How does a protein grip a surface where greasy side chains sit next to charged ones, and where glycines offer little but backbone? That is the problem posed by this site on a bacterial glutaredoxin, which spans helix, strand and loop. A binder has to cover the nonpolar parts without stranding polar groups away from water.

The target sequence: MQVLSYGTSWCAQTQLLRRLLDRLGVPYRYVDLETHPEVHPTLRFLTGGRLSHPVVYVGGEVLVEPTPAELERALWRRGYLWW

The starting nanobody: QVQLQESGGGLVQAGGSLTLSCAVSGLISSIDPMGWFRQAPGKEREFVAAIIWSDGSTYYTDSVKGRFTISRDNAKNTVFLQMNSLKPEDTAVYYCAALVLVLAYIDTGEELYLYWGQGTQVTVSS

Here is the predicted structure of the unmutated complex.
């Protein structure tokens, strides 16, 4: 399974989460919501009807506007991190 | 290929109830969540309800909370939408949706895609 990161280039929270994934060595795909408007219904589905971002999909778990700590805990929980 | 089959739509008087169902067939890497959108004439398709397969969590748009209940059949990839206390503003085509992990054409990664059923008409008369 792949980690998916949804957000925008101007959103600081989006970029902080991407930097965390890079630092942890976790491969991910980034989808920019401004250049990919076709994914907006997907984001609305994941967030209960809003177009909230950032959103990170972690191996079956959806994180809406997570903090870096929440993302790291989810990566641990889902088996993406090793000691 | 993912296939979504809706059923249960129809005409009902205000205050009435309907149950929609949607079965997903076809094999793909994963499906999570499943749920419902609706589209009234002249309006954009809007989110109604979702259920997360992995933990059973449910989400609803505000206008249906307390009236609609989404559930699943654990033995099959089937979801249900129980619609109670129906109002004329619930009149719409209801679309089943499933979020599916697929390969992206442009790169070798995988993407989540939202698949749609054909739609079923729900009409609530006053």
């Amino acid at each position: 399974m792949q980690v998916l990161s949804y957000g925008t280039s101007w959103c600081a929270q989006t970029q902080l989460l991407r930097r965390l994934l890079d630092r942890l060595g976790v491969p991910y795909r980034y989808v920019d919501l401004e250049t990919h408007p076709e994914v907006h219904p997907t984001l609305r589905f994941l967030t209960g009807g809003r177009l909230s971002h950032p959103v990170v999909y972690v191996g079956g778990e959806v994180l809406v506007e997570p903090t870096p700590a929440e993302l790291e805990r989810a990566l641990w929980r889902r088996g993406y991190l090793w000691w | 290929q993912v296939q979504l089959q809706e059923s249960g739509g129809g005409l009902v008087q205000a205050g009435g109830s309907l149950t929609l169902s949607c079965a997903v067939s076809g094999l793909i890497s994963s499906i999570d969540p499943m749920g419902w959108f609706r589209q009234a004439p002249g309006k954009e398709r809007e989110f109604v309800a979702a259920i997360i397969w992995s933990d059973g969590s449910t989400y609803y748009t505000d206008s249906v909370k307390g009236r609609f209940t989404i559930s699943r059949d654990n033995a099959k990839n089937t979801v249900f939408l129980q619609m109670n206390s129906l109002k004329p503003e619930d009149t719409a085509v209801y679309y089943c949706a499933a979020l599916v992990l697929v390969l992206a054409y442009i790169d070798t990664g995988e993407e989540l895609y939202l698949y749609w059923g054909q739609g079923t008409q729900v009409t609530v008369s006053s």

Every structure and outcome here comes from computation, with nothing measured in a lab. Residues are numbered sequentially along each chain, not by an antibody scheme. Each mutant is made from the template, the best design so far, and replaces it only if it does better.

## I52R

Q: The starting nanobody has no reliable pose, so its CDR2 residue I52 has no known partner. What does I52R do?

A: The mutant is more likely to bind, by the model, and becomes the template. R52 grazes target L46 and V62, contacts too light to explain the gain.

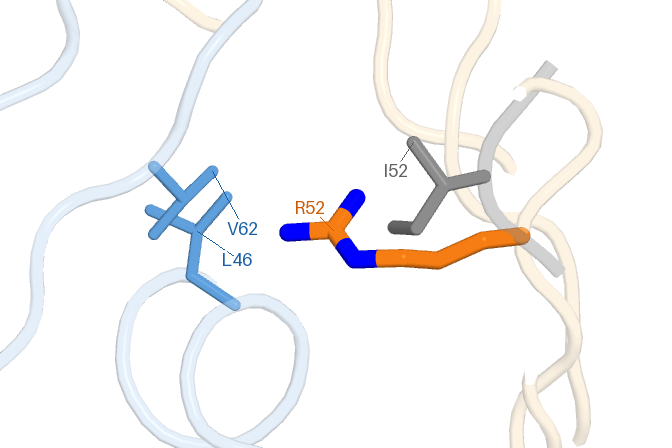
I52R near target L46 and V62, with the old side chain gray, the new one orange and target residues blue. Throughout, dashed lines are the polar contacts of just the one model drawn; the text follows the consensus of the predictions, so the two can differ.

## A98W

Q: In CDR3, A98 just brushes target F45. What happens with A98W?

A: The modelled interaction gets weaker, and the template stays. No dependable pose emerges, perhaps because tryptophan's rigid double ring is too large here.

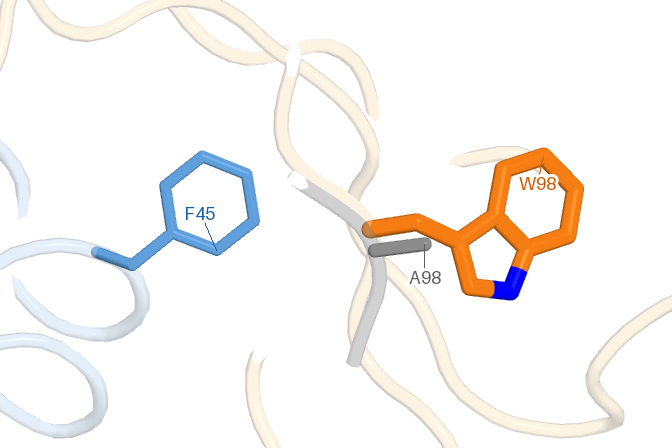
A98W beside target F45.

## G35N and E110F

Q: G35 in CDR1 lightly touches target F45. E110 in CDR3 rests against target Q2 and makes backbone-mediated hydrogen bonds with Q2 and R29. How do G35N and E110F fare?

A: The pair is far inferior by the score and leaves the pose uncertain. Crowding at position 35 or disturbed polar contacts at 110 could be responsible.

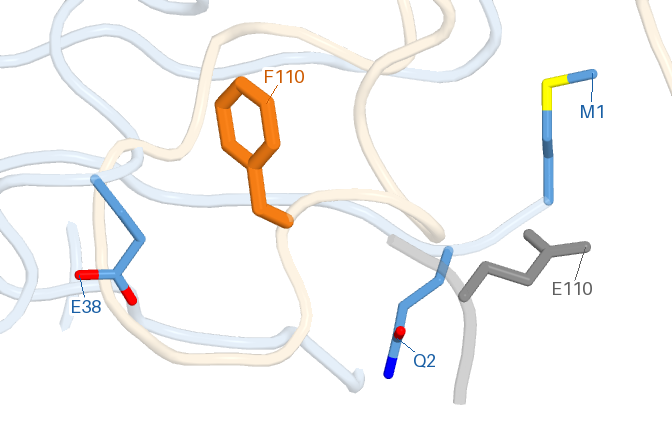
E110F laid onto the template's pose, with target M1, Q2 and E38.

## P33T and Y59S

Q: P33 in CDR1 lies against target F45, and Y59 in CDR2 against target G48. What follows from P33T and Y59S?

A: The modelled interaction gets much stronger, and both mutations carry forward. T33 and S59 keep the same partners, while binder D32 gains a hydrogen bond to target Y57 and binder R52 one to the backbone of target G60. Binder L112 leaves target Y6. The loops may settle more comfortably, though neither mutation can take sole credit.

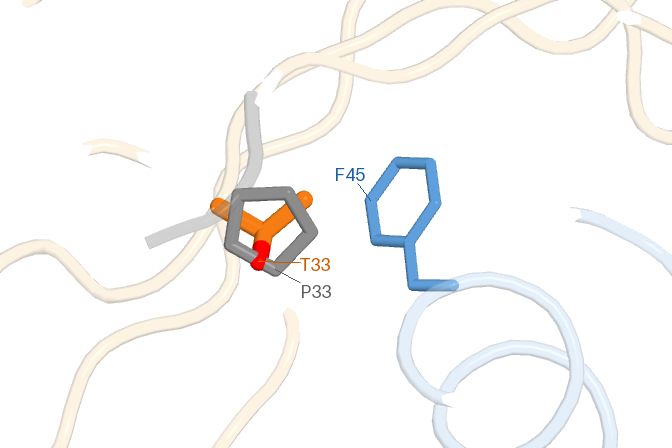
P33T beside target F45.

## L112P

Q: L112 in CDR3 nestles against target L4, L46 and Y57. What does L112P do?

A: This mutant is much less likely to bind, by the model, and is dropped. Proline reaches only Y57. The new hydrogen bonds from binder D32 and R52 disappear, as does a salt bridge from binder D107 to target R29. Proline probably both covers less surface and reshapes the loop.

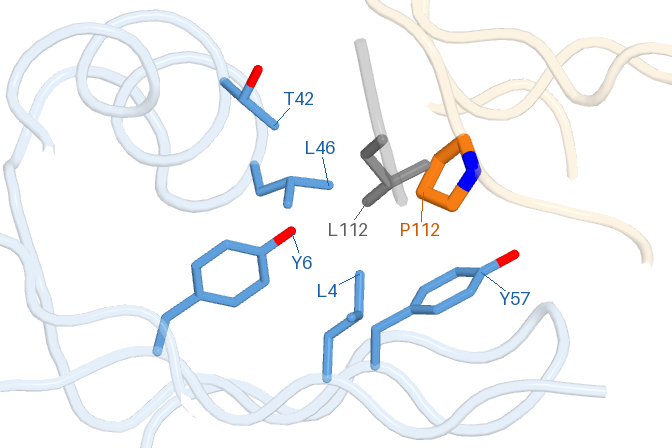
L112P among target L4, Y6, T42, L46 and Y57.

## A50M and L112P

Q: A50 in CDR2 touches target F45, and binder L112 still meets target L4, L46 and Y57. What if A50M accompanies L112P?

A: The combination is superior by the score and becomes the template. P112 again reaches only Y57, but M50 spans target F45 and G48. Binder R52 and S59 hydrogen-bond to the backbones of those two residues, respectively, and the backbone of binder L101 bonds to target Y57. Binder D32, F47 and R52 lose their respective links to target Y57, G48 and G60.

Only A50M separates this mutant from the previous one, so methionine makes the difference when proline is present. Its longer, flexible side chain may support a different seating of the binder.

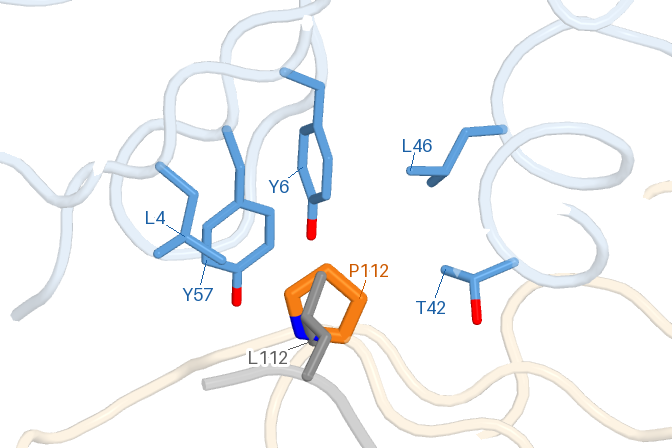
L112P in the double mutant, with target L4, Y6, T42, L46 and Y57.

## T108S and E110L

Q: In CDR3, T108 has no consistent partner, and E110 now only skims target M1, Q2, Y57 and G59. What comes of T108S and E110L?

A: The modelled interaction gets much weaker. L110 brushes Q2 and Y57, and binder P112 gains target L4, but binder L101 loses its hold on target Y57 and V62. Residues with little direct contact may still position the rest of the loop.

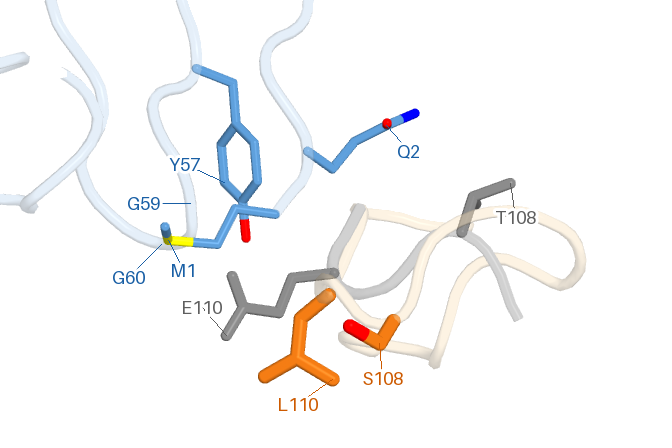
E110L and T108S, with target M1, Q2, Y57, G59 and G60.

## T33K, S59N and L99I

Q: Binder T33 touches target F45, binder S59 bonds to the backbone of target G48, and L99 in CDR3 covers target F45 and L46. How do T33K, S59N and L99I compare?

A: They are far inferior by the score, with no trustworthy pose. A charge or altered branching beside F45 could spoil the fit, but the three effects cannot be separated.

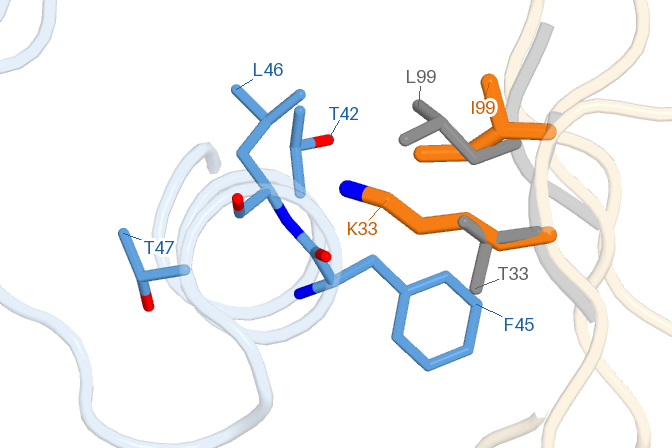
L99I and T33K laid onto the template's pose, with target T42, F45, L46 and T47.

## T33L and M50K

Q: Binder T33 and M50 both meet target F45, and M50 also reaches target G48. What about T33L with M50K?

A: By the model, binding becomes much less likely, and the pose is unresolved. Lysine may bury a charge against the aromatic ring, and leucine may crowd position 33.

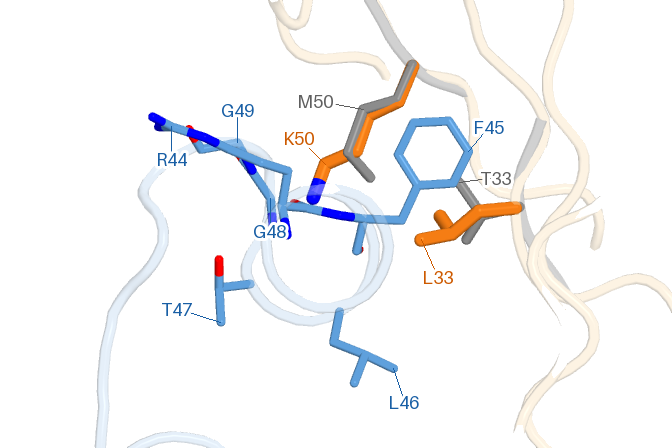
M50K and T33L laid onto the template's pose, with target R44 through G49.

## M50A, R52I and V102P

Q: Binder M50 covers target F45 and G48, binder R52 bonds to the F45 backbone, and V102 in CDR3 leans on target G60. What do M50A, R52I and V102P do?

A: The modelled interaction weakens sharply. A50 keeps only F45, I52 finds no lasting partner, and binder S59 and L101 lose their hydrogen bonds. The P102 backbone bonds to target Y57, and binder F47 and S59 settle against G48, but these gains apparently cannot replace the lost network.

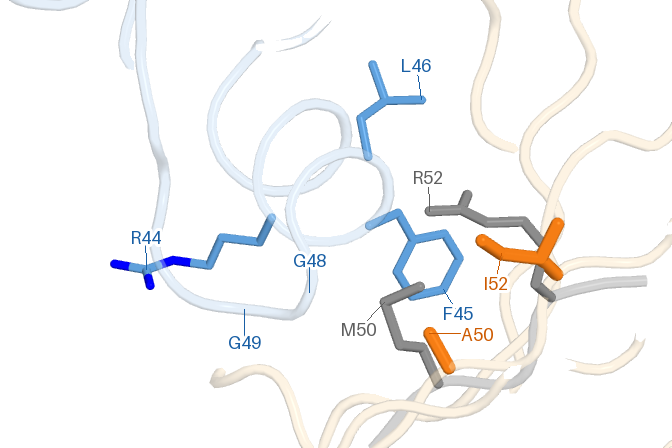
M50A and R52I, with target R44, F45, L46, G48 and G49.

## T33V and L114F

Q: Binder T33 sits against target F45, and L114 in CDR3 against target P41 and F45. How do T33V and L114F fare?

A: The mutant is far inferior by the score. Both positions keep their partners and F114 adds target T42, yet binder L101 loses its bond to target Y57 and binder E111 its salt bridge to target R29. The added bulk may displace CDR3, although losing threonine's hydroxyl could also matter.

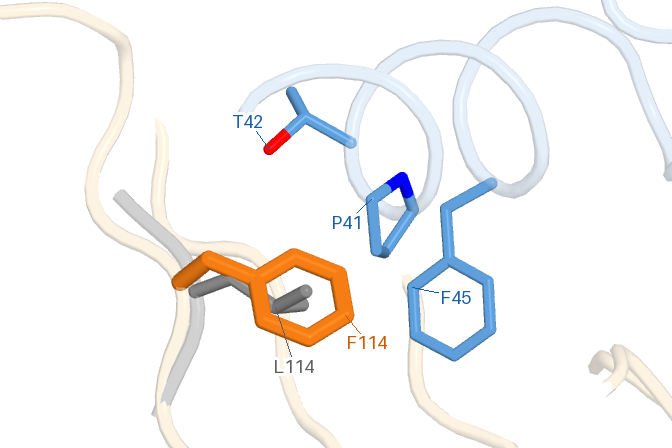
L114F beside target P41, T42 and F45.

## L114N

Q: With binder L114 still against target P41 and F45, what does L114N do alone?

A: It makes binding much less likely, by the model. N114 keeps F45 but loses P41, while binder P112 picks up target L46. Asparagine is close to leucine in size, so its polar amide is probably a poor match for this nonpolar patch.

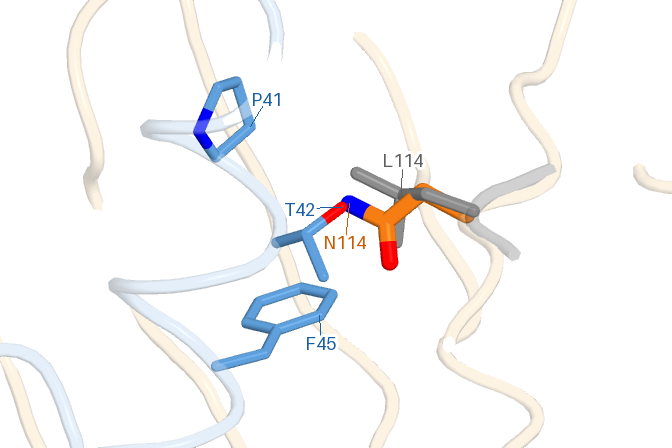
L114N beside target P41, T42 and F45.

## S59H, A98L and V102N

Q: On the binder, S59 bonds to the backbone of target G48, A98 grazes target F45, and V102 touches target G60. What follows from S59H, A98L and V102N?

A: The modelled interaction gets stronger, and all three join the template. H59 keeps the hydrogen bond and also lies against G48, while L98 still only grazes F45. N102 hydrogen-bonds to target Y57, and binder R52 adds a bond to the backbone of target L46. The extra polar contacts plausibly help, but no single mutation is isolated.

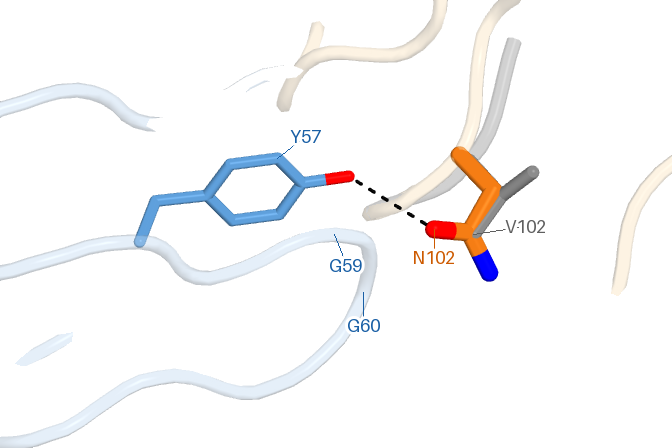
V102N with target Y57, G59 and G60.

## M50A, L101F and P112L

Q: Binder M50 covers target F45 and G48, binder L101 holds target Y57 and V62, and binder P112 touches Y57. What happens with M50A, L101F and P112L?

A: The result is far inferior by the score, and the pose moves. A50 touches only F45, F101 lies against Y57, and L112 meets target L4 and Y57. Framework residues F37 and F47 leave target R44, and binder R52 loses its bond to F45. The shift seems to cost more than the new contacts return.

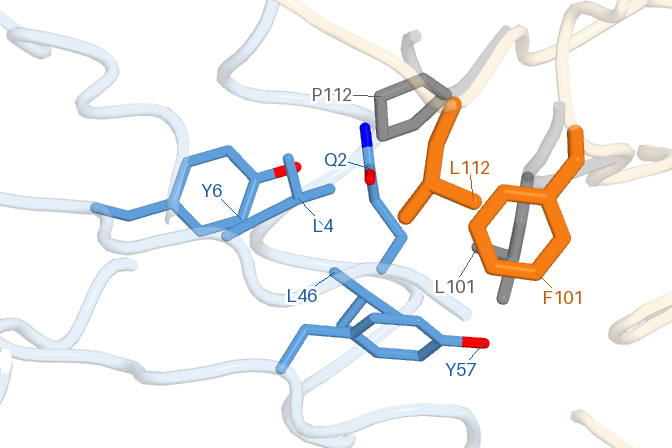
L101F and P112L, with the old binder laid onto the new pose beside target Q2, L4, Y6, L46 and Y57.

## A97S and L114Y

Q: In CDR3, A97 contacts target F45, and L114 contacts target P41 and F45. What do A97S and L114Y bring?

A: The modelled interaction gets far weaker, with no convincing pose. Each mutation puts a hydroxyl near nonpolar surface, and tyrosine adds bulk, so either could be at fault.

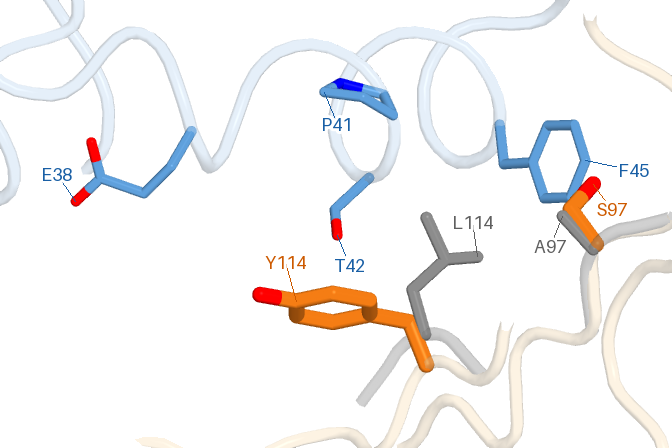
L114Y and A97S laid onto the template's pose, with target E38, P41, T42 and F45.

## L99N and L101G

Q: Binder L99 covers target F45 and L46, while binder L101 touches target V62 and bonds through its backbone to target Y57. How do L99N and L101G compare?

A: The mutant is much less likely to bind, by the model, and cannot be placed reliably. Removing both leucines probably strips away hydrophobic contact, and glycine may loosen the loop.

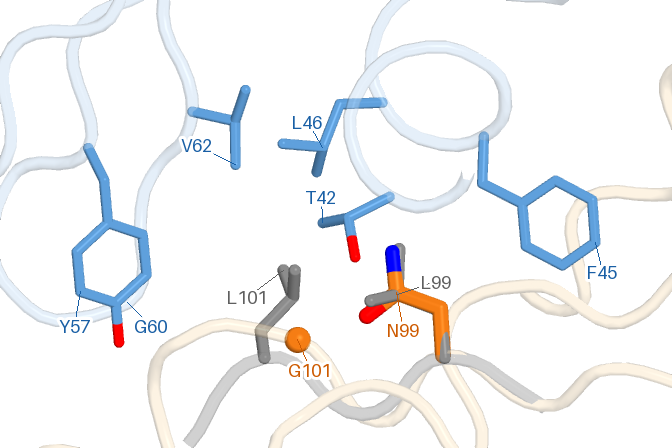
L99N and L101G laid onto the template's pose, with target T42, F45, L46, Y57, G60 and V62.

## T33G

Q: Binder T33 rests on target F45. What does T33G do?

A: It is far inferior by the score, so threonine stays. G33 hardly reaches F45, binder M50 loses target G48, and binder R52 loses its bonds to the target backbone. Binder F47, E110 and P112 gain contacts with target G48, Q2 and L46, respectively, without compensating. Threonine likely fills space beside F45 and helps keep CDR2 in position.

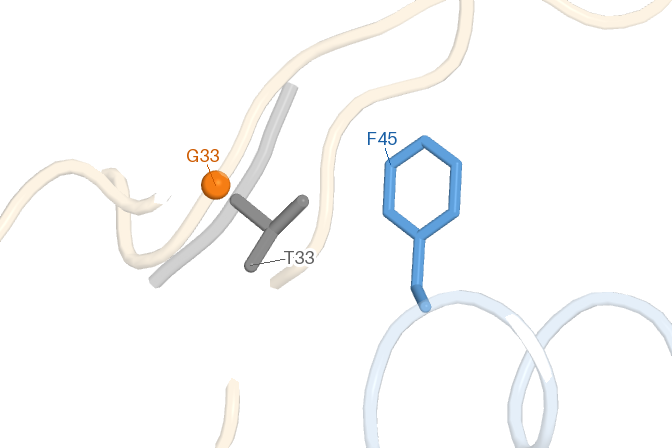
T33G beside target F45.

## What this target wants

The best design comes from the S59H, A98L and V102N mutant. It is far superior to the start by the score and has a confidently predicted interface. Altogether it carries P33T, A50M, I52R, Y59H, A98L, V102N and L112P.

Its sequence: QVQLQESGGGLVQAGGSLTLSCAVSGLISSIDTMGWFRQAPGKEREFVAMIRWSDGSTHYTDSVKGRFTISRDNAKNTVFLQMNSLKPEDTAVYYCALLVLNLAYIDTGEEPYLYWGQGTQVTVSS

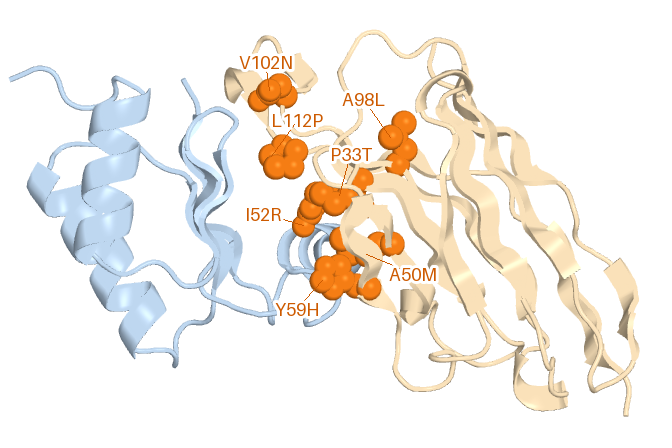
The whole final complex, with the target pale blue, the binder pale orange and side chains that differ from the start as orange spheres.

The predictions favor a mostly nonpolar cradle around target F45, built from binder T33, F37, F47, M50, A97, L99 and L114, with F37, L114 and W116 also covering target P41. They prefer a compact side chain at 33, methionine at 50 and leucine at 114. The case for alanine at 97 and leucines at 99 and 101 rests on combined mutations.

Around that core, the favored design supplies polar partners. Binder R52 and H59 bond to the target backbone at F45, L46 and G48. Binder N102 and the L101 backbone engage target Y57, the binder's T108 backbone bonds to target Q2, and binder E111 pairs with target R29.

The predictions argue against lysine beside target F45, glycine at binder position 33, tryptophan at 98, and polar or aromatic replacements at 114. They favor P112 only in the company of M50, and suggest caution with lightly contacting CDR3 residues, which may hold the loop in shape.